Designing a minibinder against a Burkholderiales STAS/SEC14 domain-containing protein

Target, possibly a single domain of the protein: MGSIYIASETADTVTVVFAGDRRVHDSEKIEEQWEFWPRTTQHCLSRGIRRVLVLNELVGPISSTYVRDFHTDLGRFGFDRELRYAMVVRDRRSRSVLSLGIALAKEGGWDIEIFDKESAARDWLARPFA

Starting binder, 69 residues: SLREKAEKALEEFEESGVDPDYIAALYDEIFEVFGEDDDDDDDNDDDYASLDELLEFFLEVAEAALKKQ

Here is the predicted structure of the unmutated complex.
Amino acid sequence: MGSIYIASETADTVTVVFAGDRRVHDSEKIEEQWEFWPRTTQHCLSRGIRRVLVLNELVGPISSTYVRDFHTDLGRFGFDRELRYAMVVRDRRSRSVLSLGIALAKEGGWDIEIFDKESAARDWLARPFA
Amino acid sequence: SLREKAEKALEEFEESGVDPDYIAALYDEIFEVFGEDDDDDDDNDDDYASLDELLEFFLEVAEAALKKQ
Repeated sequence: MGSIYIASETADTVTVVFAGDRRVHDSEKIEEQWEFWPRTTQHCLSRGIRRVLVLNELVGPISSTYVRDFHTDLGRFGFDRELRYAMVVRDRRSRSVLSLGIALAKEGGWDIEIFDKESAARDWLARPFA
Repeated sequence: SLREKAEKALEEFEESGVDPDYIAALYDEIFEVFGEDDDDDDDNDDDYASLDELLEFFLEVAEAALKKQ
């Protein structure tokens, strides 16, 4: 199991865990995501799953440049505009930087949001689709 | 300065008539977490984003939000 993986699945929601230490070869984590998200998107679409919960438990410093680049270009990383994503980040410093990325993605038309608690994220994910 | 540009962008966003609360919260959070001039206990990770980098990032977000008005 790499640093990012599907931890559980229900009929309507896939739960992803993203864990590890950012100080250990960020390029390896980028390559894992490069393959992970297209695979996970196809998994969801093939099963009619439209909700993705991301439990971001990474530790260590976060690169604002990487966050900006990643969230500016979610489609190229394999995200899909028909899916709804919620990210849970408990670390306040990481959440502050990631919130900027999430806000940028939201302005780019993505159905995505960030939270500090899993219960809030699940409540938000449960909203009806338009 | 970057701070002045960010505050101007925030003012323009507020004048647009759209509820600006989430954008203003992002701005405040940057300063609450990274802008403290008191000793930050964890300065060994200064390879974290600098305040200037985060303000540039915020400006990009604010400009994107203004275009969605």

The site combined a largely hydrophobic helical patch on the target (V97, L100, A103, L104), surrounding polar residues (S64, R68, R92, R93, S96, S99, K106, E107) and a loop (P61, I62). The binder met it with helices 2 and 3 and the loop between them. Nothing here was made or assayed, so all structures and binding effects are predictions. Each mutant was compared with the parent, the best design up to then.

1. L54Q/F57I changed helix 3, where L54 had touched target V97 and L100, and F57 target V67, R68, L100, G101 and L104. The modelled interface improved, and this became the parent. Q54 kept leucine's contacts and added a hydrogen bond to target S64, while I57 lay against target S64, R68 and L100. Glutamine probably suited this border, offering methylenes to the patch and an amide to the serine, though the substitutions were not separated here.

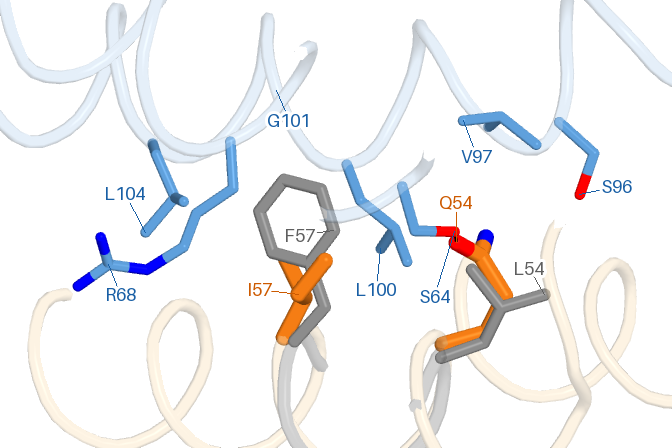
L54Q/F57I near target S64, R68, V97 and L100, with old side chains gray, new ones orange and target residues blue. Throughout, dashed lines are the polar contacts of just the one model drawn; the text goes by what most predictions agree on, which may be fewer bonds.

2. E32D/V33I altered helix 2, where E32 had formed a salt bridge with target R92, and V33 had rested on target R92, R93 and S96. The pair was predicted to be strongly deleterious, and no reliable binding mode emerged. The shorter aspartate may have fallen short of the arginine, or isoleucine may have fitted poorly.

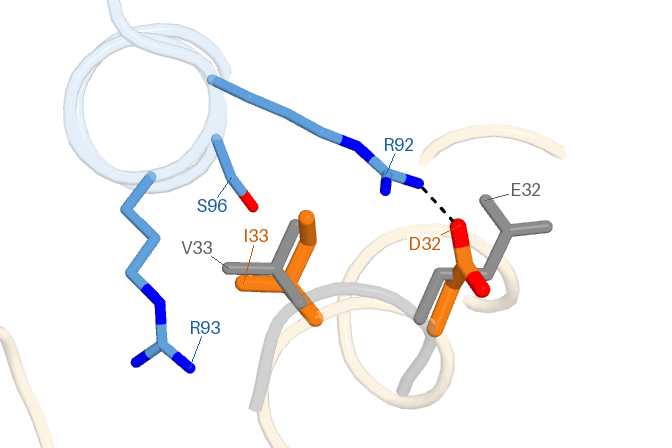
E32D/V33I beside target R92, R93 and S96.

3. L26M replaced a helix 2 leucine lying on target S99 and L100. The modelled interface deteriorated sharply, leaving the binder's placement uncertain. Methionine is also hydrophobic, so leucine's branched, less flexible shape was probably what mattered.

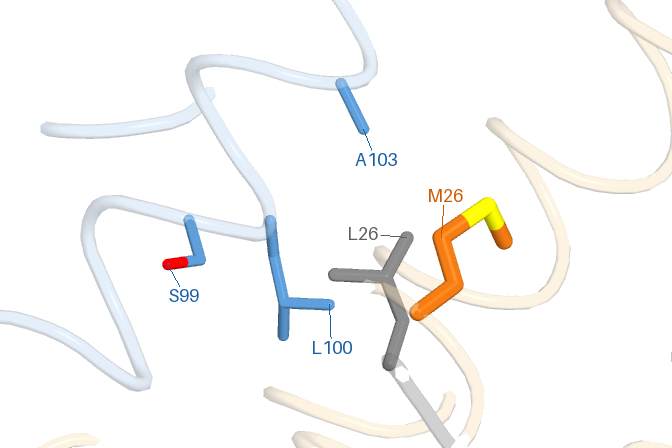
L26M with target S99, L100 and A103.

4. E29I/V33F removed a glutamate that paired with target R92 and touched S96, along with the neighbouring valine on target R92, R93 and S96. This was predicted to destabilize the complex severely, and the binder could not be placed with confidence. Isoleucine cannot form a salt bridge, and phenylalanine may have been too bulky; either could have been responsible.

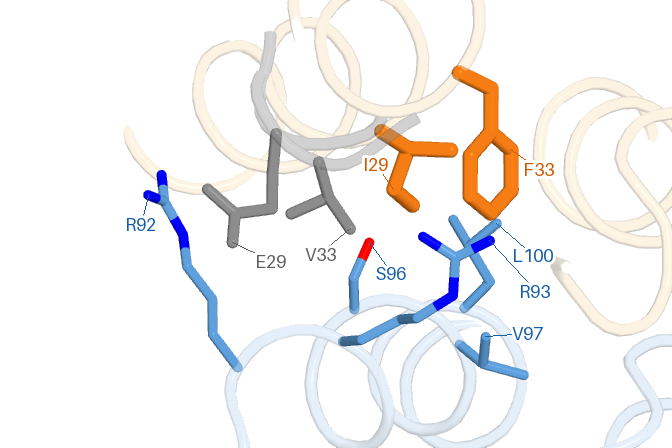
E29I/V33F laid onto the parent's pose, near target R92, R93 and S96.

5. I57Q/A64K changed two helix 3 residues, I57 against target S64, R68 and L100, and A64 against target E107. The prediction was strongly deleterious, with no dependable docked structure. Glutamine may have been too polar for the patch, and lysine, despite its complementary charge, may not have fitted where alanine sat.

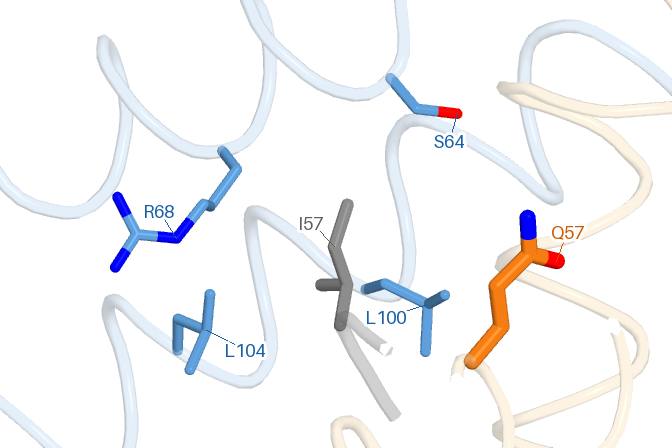
I57Q superimposed on the parent's pose, with target S64, R68 and L100.

6. A49Q/V61A involved loop residue A49, which touched target S64 and made a backbone hydrogen bond with target I62, and helix 3 residue V61, on target A103 and L104. Marked destabilization was predicted, and the arrangement of the complex was unresolved. Trimming valine plausibly left a hydrophobic gap, although glutamine could also have disturbed the loop.

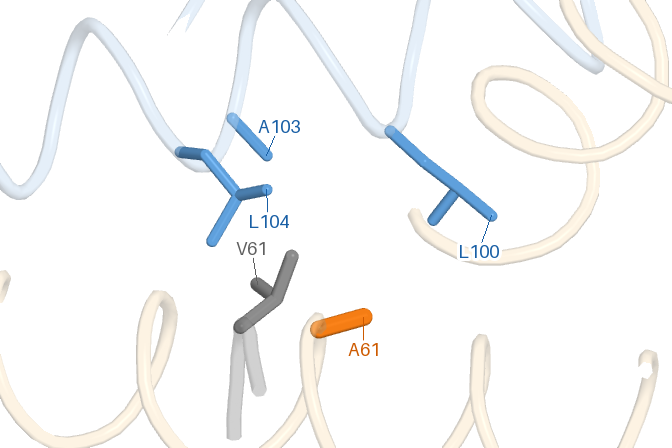
V61A placed on the parent's pose, facing target L100, A103 and L104.

7. I23Y replaced a helix 2 residue that had no consistent contact with the target. It was predicted to stabilize the complex and was carried forward. Y23 hydrogen-bonded to target E107, and binder E29 and Y48 gained contacts with target R92 and S63, respectively. Tyrosine's length and hydroxyl probably let it reach a carboxylate that isoleucine could not use.

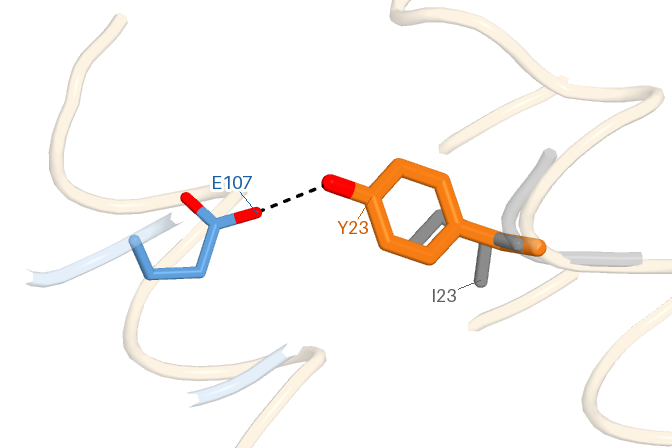
I23Y and target E107.

8. Y27L/V33L/K68N spanned both interface helices. Y27 had no persistent target contact, V33 sat on target R92, R93 and S96, and K68 engaged target E107 through packing, a salt bridge and a hydrogen bond to its backbone. The combination was predicted to be beneficial and became the parent. L27 stayed off the interface, while L33 touched target R92 and R93 and hydrogen-bonded to R93 through its backbone. N68 bonded to both the backbone and side chain of target E107. Leucine may have suited the arginines' aliphatic stems, and a neutral amide apparently sufficed at the glutamate, but no one substitution could be credited.

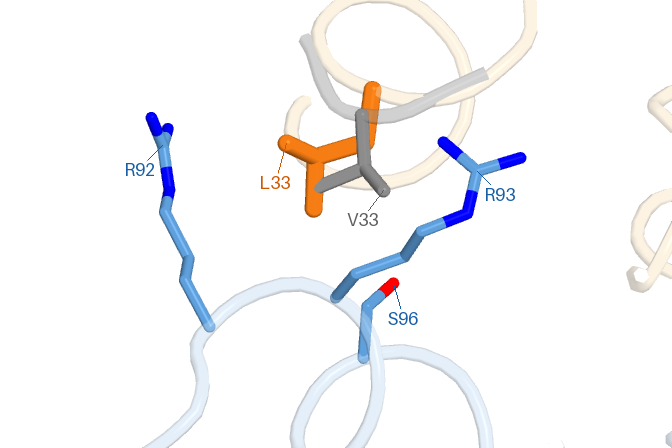
V33L next to target R92, R93 and S96.

9. Y22K/E29D changed the tyrosine on target A103 and the glutamate paired with target R92. The modelled interface deteriorated. D29 retained the salt bridge and hydrogen-bonded to target S96, but K22 sat near target K106, and binder L26 lost contact with target L100. Repulsion between the lysines and lost packing were plausible causes, though a cost from the shorter acid could not be excluded.

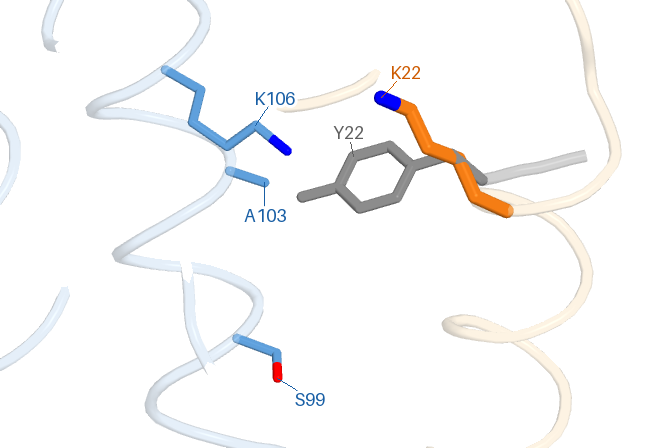
Y22K near target A103 and K106.

10. V61I enlarged the valine on target A103 and L104. The predicted effect was neutral, so the parent stayed. I61 additionally reached target L100, but binder Q54 lost target V97 and binder F58 lost target L100. The extra carbon seemed to redistribute packing without improving it.

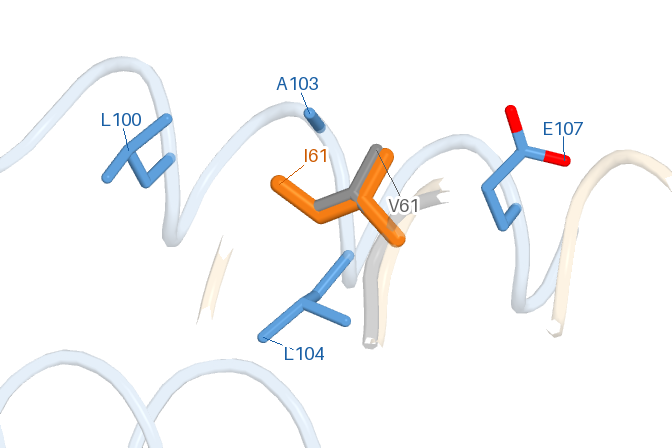
V61I among target L100, A103 and L104.

11. K8A/D39E/V61I combined the same substitution over target A103 and L104 with changes in helix 1 and the loop, at residues lacking regular target contacts. Again the modelled interface was essentially no better or worse, and the parent was kept. The contacts shifted as in mutant 10, and A8 and E39 remained uninvolved, which probably explains why they added nothing.

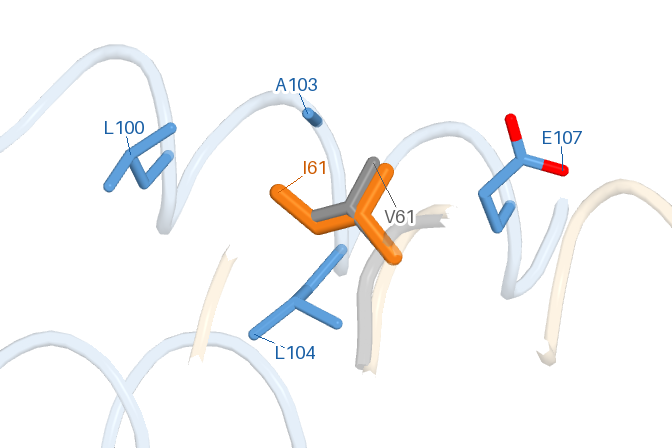
V61I from the triple mutant, with target L100, A103 and L104.

12. P20N/E53S replaced a helix 2 proline with no stable target contact and a helix 3 glutamate that only grazed target S64. This was predicted to be deleterious. Yet S53 hydrogen-bonded to target S64, binder A49 regained its backbone bond with target I62, and binder V61 reached target L100, while N20 stayed uninvolved. The contacts did not explain the result.

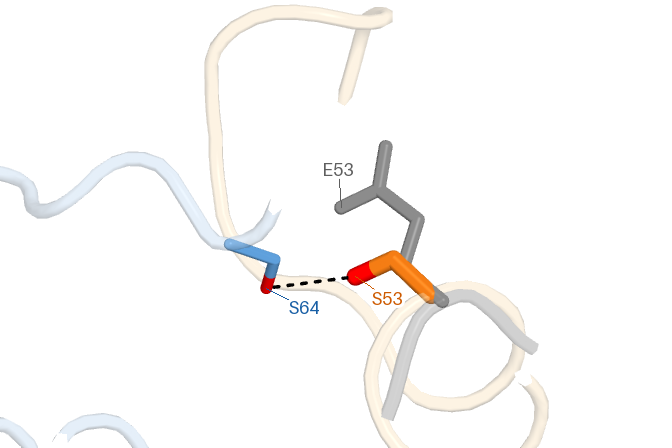
E53S beside target S64.

13. Y22T/I57V/N68F altered the residues on target A103, on target S64, R68 and L100, and at target E107, respectively. A large destabilization was predicted, with no trustworthy model of the complex. Threonine and valine offered less packing surface, and phenylalanine lacks asparagine's hydrogen-bonding amide, so any of them might have contributed.

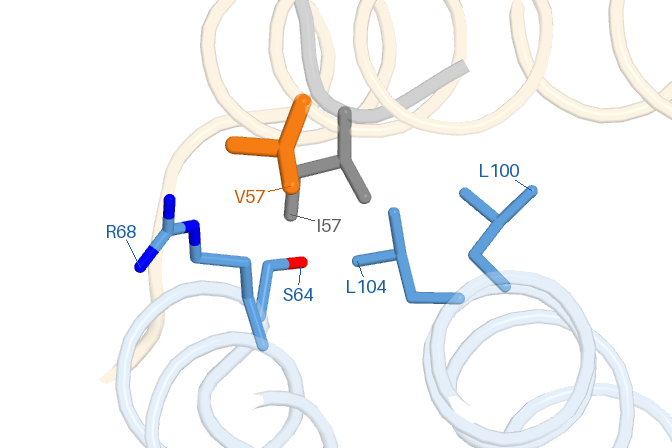
I57V overlaid on the parent's pose, near target S64, R68 and L100.

14. Y23S/F34L shortened the tyrosine bonded to target E107 and the phenylalanine against target R93 and V97. The modelled interface deteriorated greatly, and docking became uncertain. Serine was probably too short to reach the glutamate, and leucine may have covered less than the ring did; their shares were unknown.

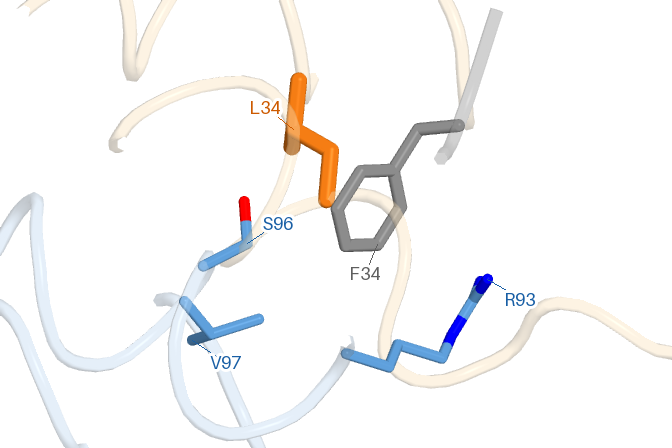
F34L set onto the parent's pose, with target R93 and V97.

15. Y48M/F58M exchanged the loop tyrosine on target P61 and the helix 3 phenylalanine on target L100. Together they were predicted to be highly deleterious, yielding no convincing binding mode. Flexible methionine may have been a poor replacement for a rigid ring at either position or both.

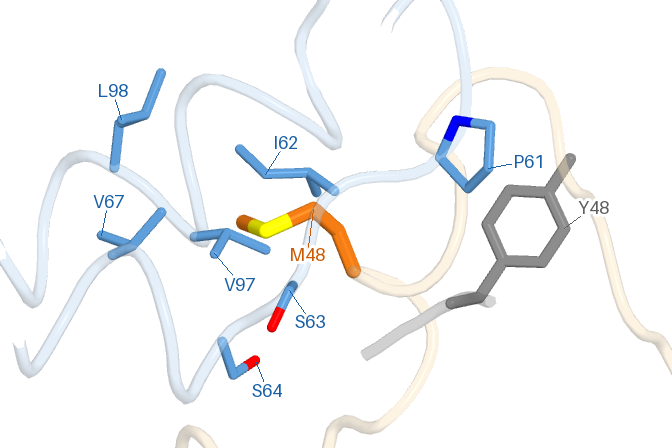
Y48M mapped onto the parent's pose, near target P61, I62 and S63.

16. I57F restored the starting residue where isoleucine touched target S64, R68 and L100. It was predicted to destabilize the complex substantially. F57 contacted target V67, R68, L100 and L104, and binder V61 and A65 gained contacts, but binder Q54 lost target L100. The ring may have crowded its neighbours. In this background isoleucine was clearly preferred, which suggests it contributed to mutant 1.

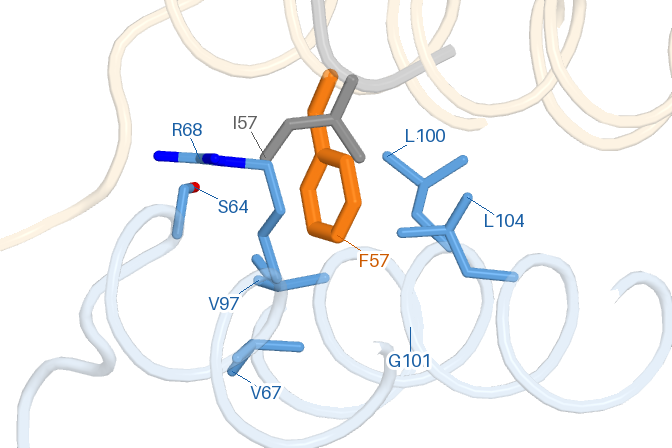
I57F with target V67, R68, L100 and L104.

The best design was mutant 8, carrying I23Y/Y27L/V33L/L54Q/F57I/K68N. Its interface was confidently modelled and predicted to be far better than the starting one.

Final binder: SLREKAEKALEEFEESGVDPDYYAALLDEIFELFGEDDDDDDDNDDDYASLDEQLEIFLEVAEAALKNQ

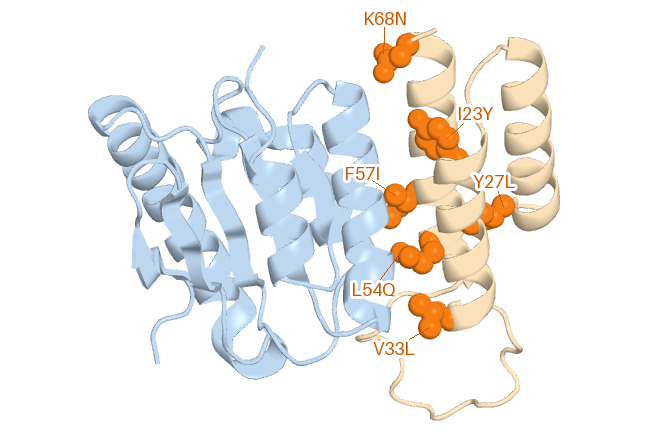
The final complex, with the target pale blue, the binder pale orange and side chains differing from the start as orange spheres.

Overall, the predictions favored closely fitted hydrophobic side chains over the target's V97, L100, A103 and L104. Binder L26 and I57 had the clearest support, alongside I30, F34, F58 and valine or isoleucine at 61. Around the patch, the favored design set binder E29 and E32 against target R92, L33 against target R92 and R93, E60 against target R68, Q54 against target S64, and Y48 against target P61. Binder Y22 covered target A103, while Y23 and N68 donated hydrogen bonds to target E107, with a small A64 beside it.

The models argued directly against methionine at binder position 26 and phenylalanine at 57. Less certainly, since these came in combinations, they disfavored lysine near target K106, losing the acids' reach or charge at target R92, and shrinking or replacing the interface rings and other packing residues. Extra contacts alone did not ensure better predicted binding.